Mutating a nanobody against a YCII-related domain-containing protein

Target, a YCII-related domain-containing protein: MREYIYILKLIPRLHEEKNWTEKDEGLVRDHFVRLKEYCDEGKVITAGKTDREDDKGFGIVVFKEENDEKAEEFMKEDPAVKHGIMTAEVFSYKTALRSEK

Starting nanobody, numbered sequentially along the chain: EVQLVESGGGLVQPGGSLRLSCAASGFDIGAYAMSWVRQAPGKGLEWIGRIDIFGDTDYNPSLKSLVTISRDNSKNTLYLQMNSLRAEDTATYYCARDKRFVDTRDPGDLGYLDYWGQGTTVTVSS

Predicted structure:
């Protein structure tokens, strides 16, 4: 198993909270639930986001996968990416340091 | 079926403390923001506070020093700790689910609360 990261950005429409619809809210909830399930299984190592939603905001998902093709598939299956409320790009990744505290 | 069931209410003396519980079923409490709301006899609804999926809390400024919201995702349960209770804290206490996921504007807007428990009654009396 190799480590990968995919980086997520909200589409510009969603940079303002007033523009979120119930469908958008449901999609981001589905995205979170999927990540939580994979994190509980150990496939997702960590997931988080910047505390901003403008054009400088982003999320990360660090995860394990067999190869580049499977990693891209894992990213594309994310409900937020699949249904177009976020864009994403995946990279191979190496964790250099992890705090024990 | 989404259900919320409050418990832990009862009679308490002024100055006392009480912890209310809200057991959720039919959904994962960790995937929703959750609120506590109360209604004193003959009064309107008063928002107490909200906890989001990250564990961040927002409180009604008038109650902030008296209450603490927490949750235990392993038990799918929301809690309200109340301290230094007074007669004016006599009310029915409800937990409710917020249908918003990312929207952090106006955490006290009760219009976004889609499922409510039946409430548990707290009576503060000397």
């Amino acid at each position: 198993m190799r480590e990968y990261i995919y980086i997520l950005k909200l589409i510009p429409r969603l940079h303002e909270e007033k523009n979120w619809t119930e469908k958008d809210e449901g999609l981001v909830r589905d995205h979170f639930v999927r990540l939580k399930e994979y994190c509980d299984e150990g496939k997702v190592i960590t997931a988080g986001k910047t505390d901003r939603e403008d054009d400088k905001g982003f999320g990360i998902v660090v995860f394990k996968e067999e190869n580049d093709e499977k990693a891209e598939e894992f990213m594309k299956e994310d409900p937020a990416v699949k249904h177009g409320i976020m864009t994403a790009e995946v990279f191979s990744y190496k964790t250099a340091l992890r705090s024990e505290k | 079926e989404v259900q919320l069931v409050e418990s832990g209410g009862g009679l308490v003396q002024p100055g006392g403390s009480l912890r209310l519980s809200c057991a959720a079923s039919g959904f994962d409490i960790g995937a929703y923001a959750m609120s506590w709301v109360r209604q004193a006899p003959g009064k309107g609804l008063e928002w107490i506070g909200r906890i989001d999926i990250f564990g961040d809390t927002d409180y009604n400024p008038s109650l902030k020093s008296l209450v603490t919201i927490s949750r235990d995702n392993s038990k799918n349960t929301l809690y309200l700790q109340m301290n230094s209770l007074r007669a004016e804290d006599t009310a029915t206490y409800y937990c409710a689910r917020d249908k918003r996921f990312v929207d952090t504007r106006d955490p006290g807007d009760l219009g976004y609360l889609d499922y409510w428990g039946q409430g548990t009654t707290v009576t503060v009396s000397s």

All structures and binding effects described here were predicted by computation, and none was measured.

Round 1. With A31T/R105K, the binder was predicted to outperform the starting sequence. In CDR1, T31 kept alanine's backbone hydrogen bond to target R29 and its packing against target F32, and also reached target V33. In CDR3, K105 traded arginine's packing and salt bridge with target E17 for a backbone hydrogen bond. Elsewhere, binder V102 lost its backbone hydrogen bond to target E25, and binder D103 approached the like-charged target D51. Threonine's extra reach may have outweighed these costs, but neither mutation was tested separately. This variant became the parent sequence, the one on which further mutations were made.

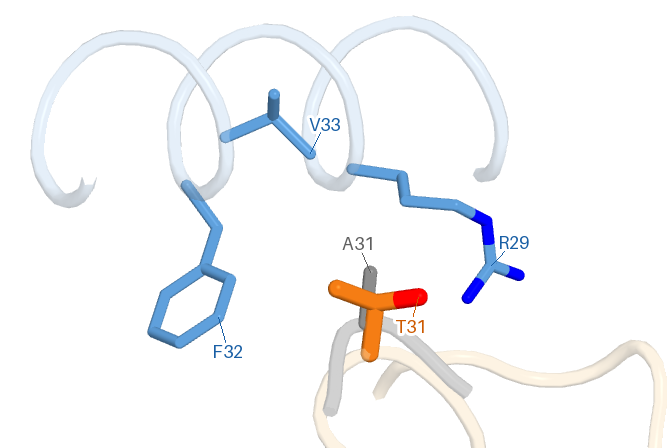
A31T beside target R29, F32 and V33, with the old side chain in gray, the new one in orange and target residues in blue. Only one of the repeated predictions is pictured each time, with dashes for its possible hydrogen bonds; the text follows the consensus of the predictions, so the two can differ.

Round 2. The modeled complex suggested that T31F/Y32Q greatly loosened binding relative to the parent sequence. Binder T31 had rested against target F32 and V33, and binder Y32 against target R29, but the variant could not be placed reliably. Phenylalanine may have been too bulky, or glutamine a poor substitute for a ring lying against arginine.

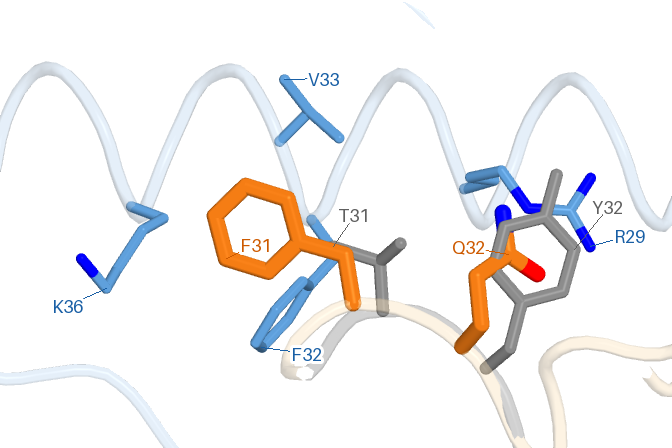
T31F/Y32Q with target R29, F32, V33 and K36.

Round 3. When F101R/V102Y was tried, predicted binding dropped far below that of the parent sequence. In CDR3, F101 had nestled against V28, R29 and F32 on a target helix, while binder V102 touched target W20. No dependable binding geometry emerged. A charge on that largely nonpolar patch, or a large ring in place of valine, could have been responsible.

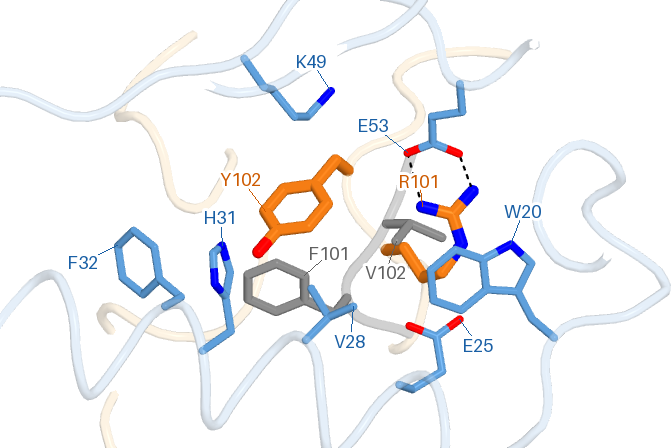
F101R/V102Y with target residues including W20, E25, V28 and F32.

Round 4. The Y32Q/K99F variant was expected to bind much less tightly than the parent sequence. Its position on the target was uncertain. Binder K99, in CDR3, had formed a salt bridge with target E22 and a backbone hydrogen bond to target R29. Phenylalanine cannot form that bridge, but the binder's Y32 ring was removed from target R29 too, so the blame could not be divided.

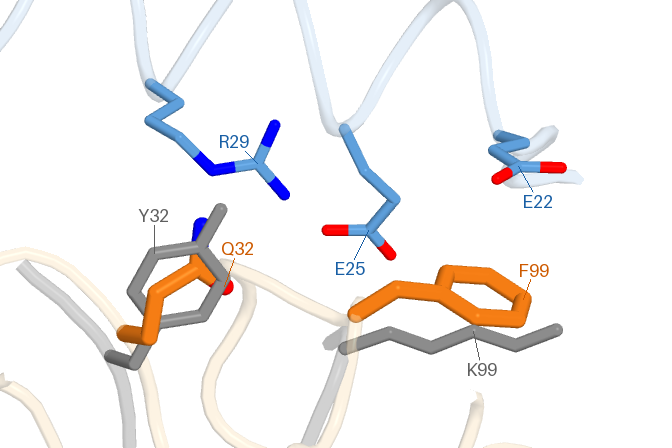
Y32Q/K99F near target E22, E25 and R29.

Round 5. Carrying F54D, the binder was predicted to fall far short of the parent sequence. F54, in CDR2, had lain against target K49, and the variant had no trustworthy pose. Aspartate might seem a natural partner for lysine, but lysine also has a long hydrocarbon stem, and packing a ring against it was probably what mattered here.

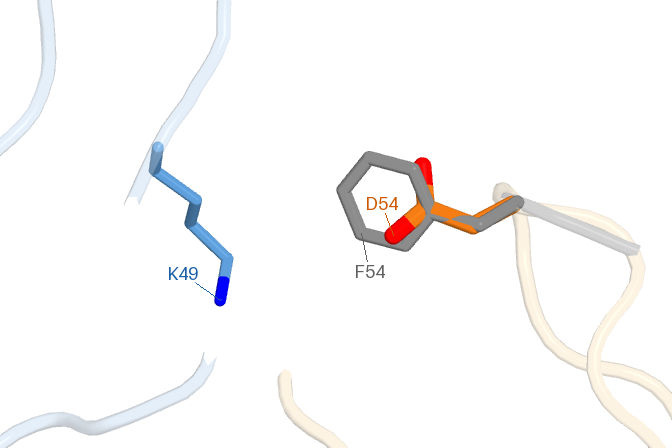
F54D, laid onto the parent sequence's pose, beside target K49.

Round 6. Modeling suggested that R100K left binding about the same as in the parent sequence. Binder R100, in CDR3, had only grazed target E17, E25 and R29. Lysine packed against E17 and E25 and formed a salt bridge with the latter, while binder V102 regained its backbone hydrogen bond to target E25. The added contacts brought no clear benefit, and arginine was retained.

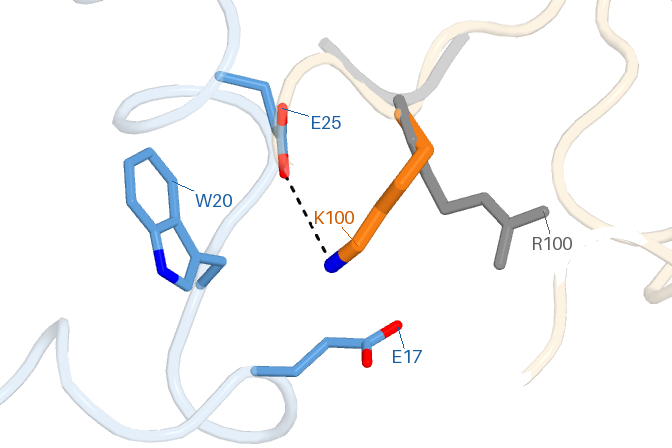
R100K with target E17, W20 and E25.

Round 7. With R100N, computed binding fell sharply from the level of the parent sequence. The variant lacked a credible pose, which arginine's light contacts with target E17, E25 and R29 did not readily explain. Since lysine had been tolerated, a long, positively charged side chain may have been needed near those glutamates or to support the loop's shape.

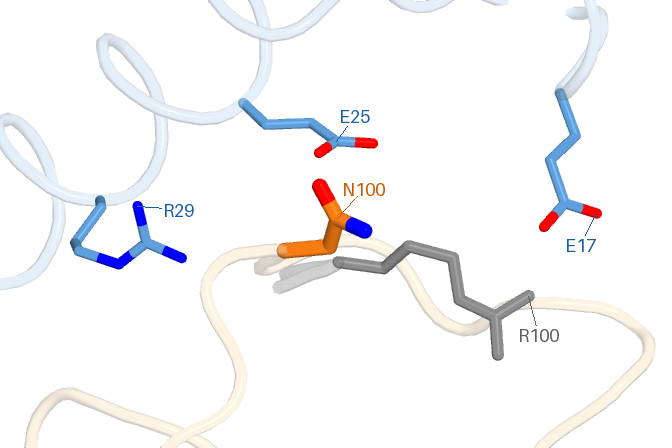
R100N with target E17, E25 and R29.

Round 8. The I53L/F101Y variant was predicted to bind far less tightly than the parent sequence. In CDR2, L53 packed against target F32 as isoleucine had. Binder Y101 kept the backbone hydrogen bond to target E25 and the packing with target V28 and F32, but lost that with R29. So modest a change hardly explained the size of the drop, although an added hydroxyl or altered branching could have disturbed a close fit.

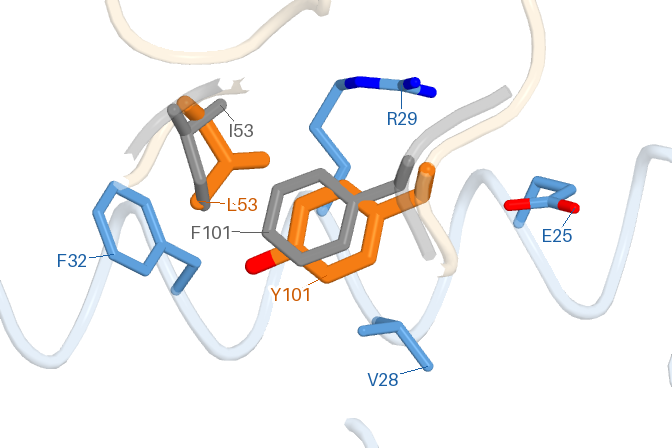
I53L/F101Y beside target E25, V28, R29 and F32.

Round 9. With T104V, the binder underperformed the parent sequence in the prediction. T104, in CDR3, had hydrogen-bonded to target E17, whereas valine only brushed it. Valine has nearly threonine's shape without the hydroxyl, so the lost bond was the likely cause. A new salt bridge from binder D103 to target K49 did not make up the difference.

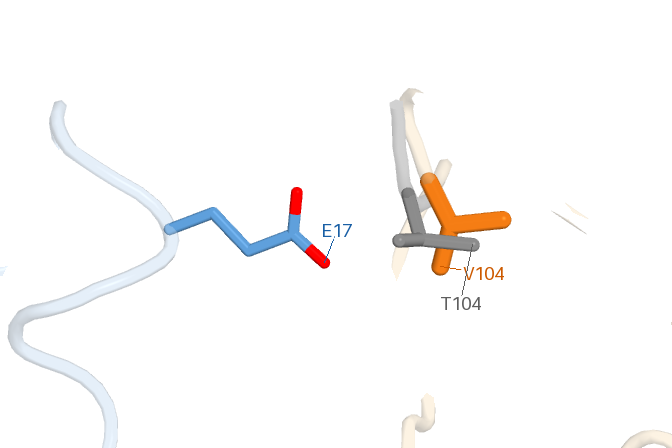
T104V next to target E17.

Round 10. The model indicated that G30V/Y32E bound much more weakly than the parent sequence. In CDR1, G30 had lightly touched target F32 and binder Y32 had leaned on target R29; the variant's contacts could not be established. Glutamate's opposite charge may not have replaced the ring against arginine, or valine may have strained a backbone suited to glycine.

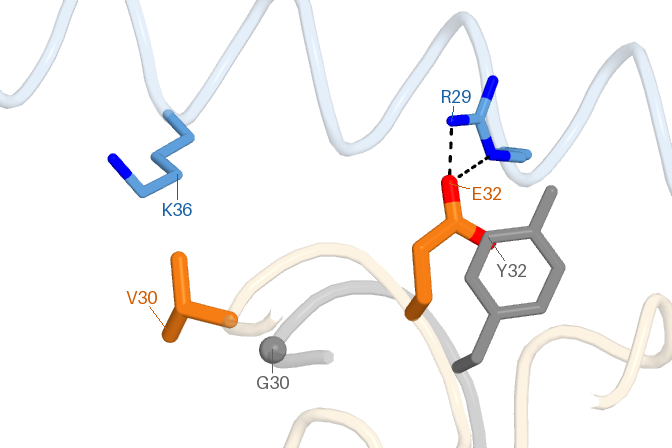
G30V/Y32E with target R29 and K36.

Round 11. When T104N was tried, modeled binding dropped relative to the parent sequence. Asparagine lost threonine's hydrogen bond to target E17 and made no lasting contact of its own. Binder K105 also lost its backbone hydrogen bond to E17, although binder D103 was no longer close to target D51. Alongside T104V, this suggested that neither shape nor polarity alone was enough.

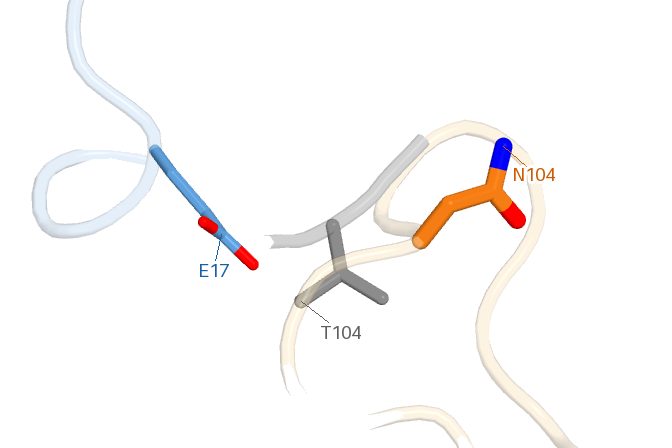
T104N next to target E17.

Round 12. Taken together, R100L/T104S was expected to give far weaker binding than the parent sequence. No reliable complex showed whether serine preserved the hydrogen bond from binder T104 to target E17. Removing the binder's positive charge near target E17 and E25 echoed R100N, but serine could also have contributed.

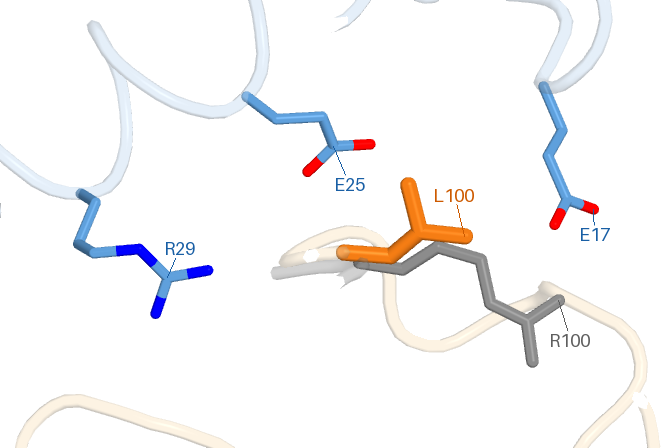
R100L with target E17, E25 and R29.

Round 13. With V102R, the binder was predicted to surpass the parent sequence. Valine had packed only against target W20. Arginine kept that contact, added packing with target E17 and E25, formed salt bridges with target E17 and E53, and restored the backbone hydrogen bond to E25. Its long stem and charged tip apparently suited a tryptophan with acidic neighbors. This variant became the parent sequence.

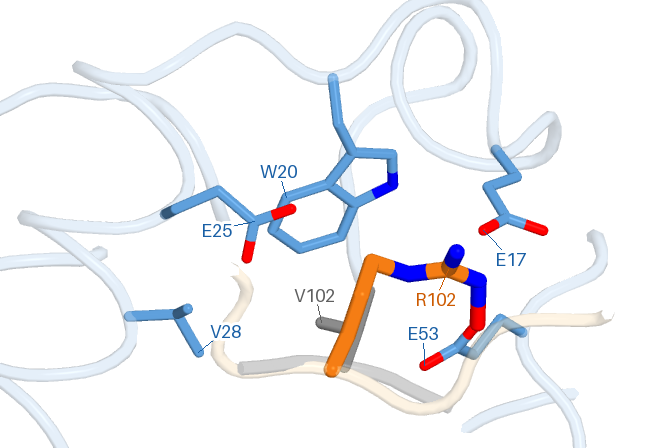
V102R among target E17, W20, E25, V28 and E53.

Round 14. Modeling suggested that R100H/F101Y greatly loosened binding compared with the new parent sequence. The variant had no well-defined placement. Histidine, shorter than arginine and mostly neutral, may have matched target E17 and E25 poorly, while tyrosine may have upset the fit of binder F101 against target V28, R29 and F32.

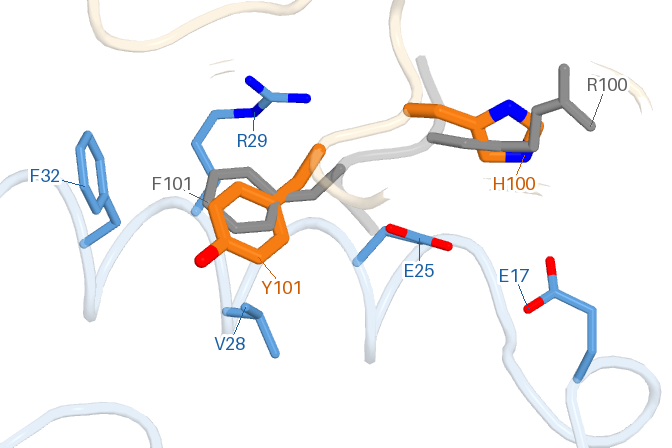
R100H/F101Y with target E17, E25, V28, R29 and F32.

Round 15. On introducing D98F, predicted binding fell steeply from that of the parent sequence. D98, in CDR3, had made only marginal contact with target R29, yet the variant could not be positioned with confidence. The contacts did not explain this; aspartate may have helped to hold the loop in shape.

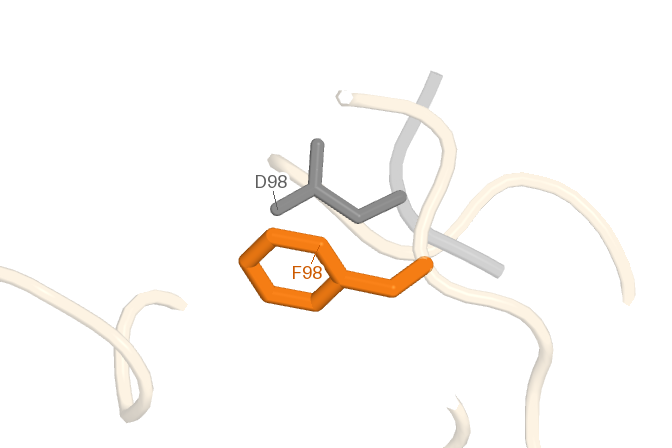
D98F in the binder, with no target residue close enough to be drawn.

Round 16. The G30S/I53V variant was expected to bind more tightly than the parent sequence. Binder S30 skimmed target F32, as glycine had, and now K36 as well, while binder V53 kept isoleucine's packing against target F32. These similar contacts offered little explanation. Serine may have steadied CDR1, or the smaller valine may have fitted more comfortably. Both mutations entered the parent sequence.

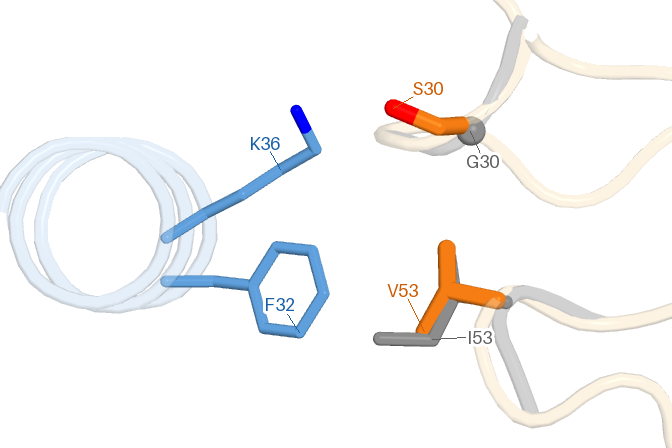
G30S/I53V beside target F32 and K36.

Round 17. Carrying R100G/F101L, the binder was predicted to perform far worse than the parent sequence. How it would sit on the target was unclear. Glycine removed the positive charge near target E17 and E25, and leucine removed the ring against target V28, R29 and F32. Either loss might have unsettled CDR3.

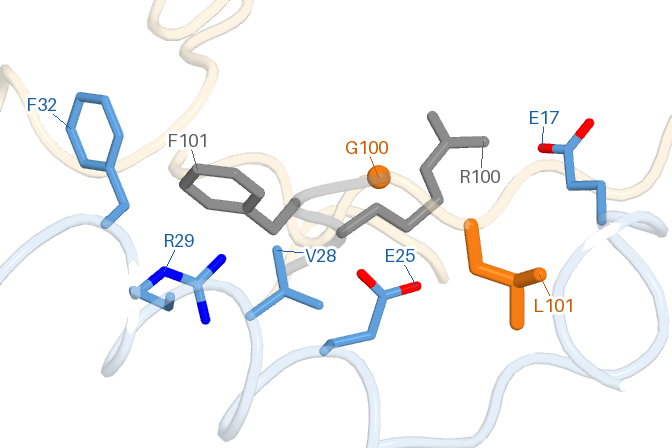
R100G/F101L, laid onto the parent sequence's pose, with target E17, E25, V28, R29 and F32.

Round 18. The modeled complex suggested that F101N/R102Q severely weakened binding relative to the parent sequence. Binder N101 kept the backbone hydrogen bond to target E25 but lost the packing against target V28, R29 and F32. Binder R102 had by now formed salt bridges with target E17 and E25; glutamine lost its contacts with those residues and packed only against target W20. Binder D103 also lost a salt bridge with target K49. Lost packing and lost charge pairing could each have contributed.

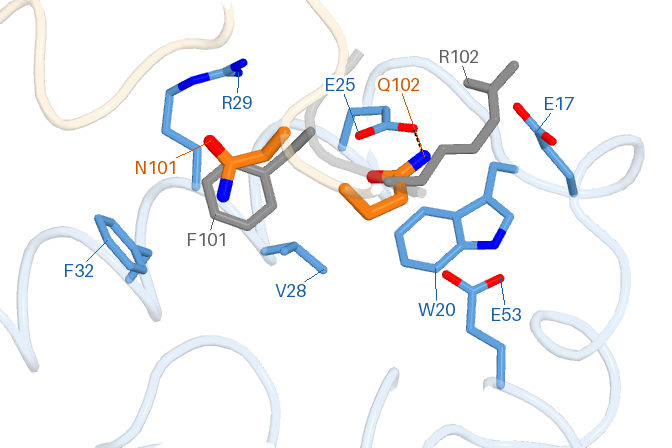
F101N/R102Q with target residues including E17, W20, E25, V28, R29 and F32.

Round 19. When D103Q/K105Y was tried, computed binding dropped below that of the parent sequence. Binder D103 had formed a salt bridge with target K49 and packed against target E53, despite the nearby negative charges of target D51 and E53. Glutamine merely brushed target E17 and D51. Binder Y105 kept the backbone hydrogen bond to E17, and binder D28 gained a salt bridge with target K36. Losing the K49 bridge, or the positive charge of binder K105, may have outweighed any relief from repulsion.

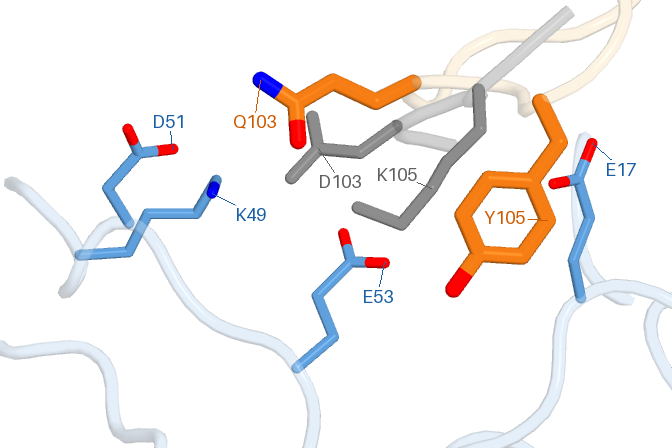
D103Q/K105Y with target E17, K49, D51 and E53.

The best design came from round 16. It carried G30S/A31T/I53V/V102R/R105K and was predicted to bind far better than the starting sequence, with a confidently modeled interface.

Final sequence: EVQLVESGGGLVQPGGSLRLSCAASGFDISTYAMSWVRQAPGKGLEWIGRIDVFGDTDYNPSLKSLVTISRDNSKNTLYLQMNSLRAEDTATYYCARDKRFRDTKDPGDLGYLDYWGQGTTVTVSS

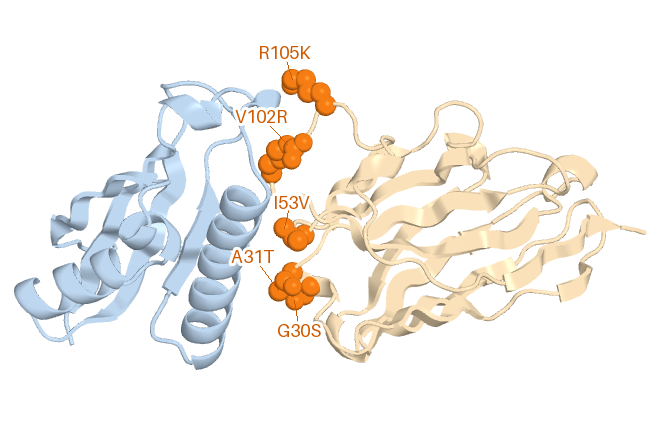
The whole final complex, with the target in pale blue, the binder in pale orange and side chains that differ from the start as orange spheres.

The predictions favored a binder that covered the target's helical patch of V28, R29, F32 and V33 with closely fitting side chains: aromatic rings at binder F101 and Y32, and compact, branched residues at T31 and V53, with a small S30 alongside. Every variant that replaced binder F101 or Y32 fared far worse, though always with a second mutation present. Target K49 was best served by the ring of binder F54, accompanied by a salt bridge from binder D103.

Near the target's acidic E17, E22 and E25, the predictions favored long, positive side chains on the binder: arginine at 102, arginine or lysine at 100, and probably lysine at 99. They also favored threonine at 104 for its hydrogen bond to target E17, which the backbone of binder K105 engaged as well. The clearest things to avoid in the binder were aspartate at 54, a short neutral residue at 100, valine or asparagine at 104, and a bulky ring at 98, a position that mattered despite having almost no contact with the target.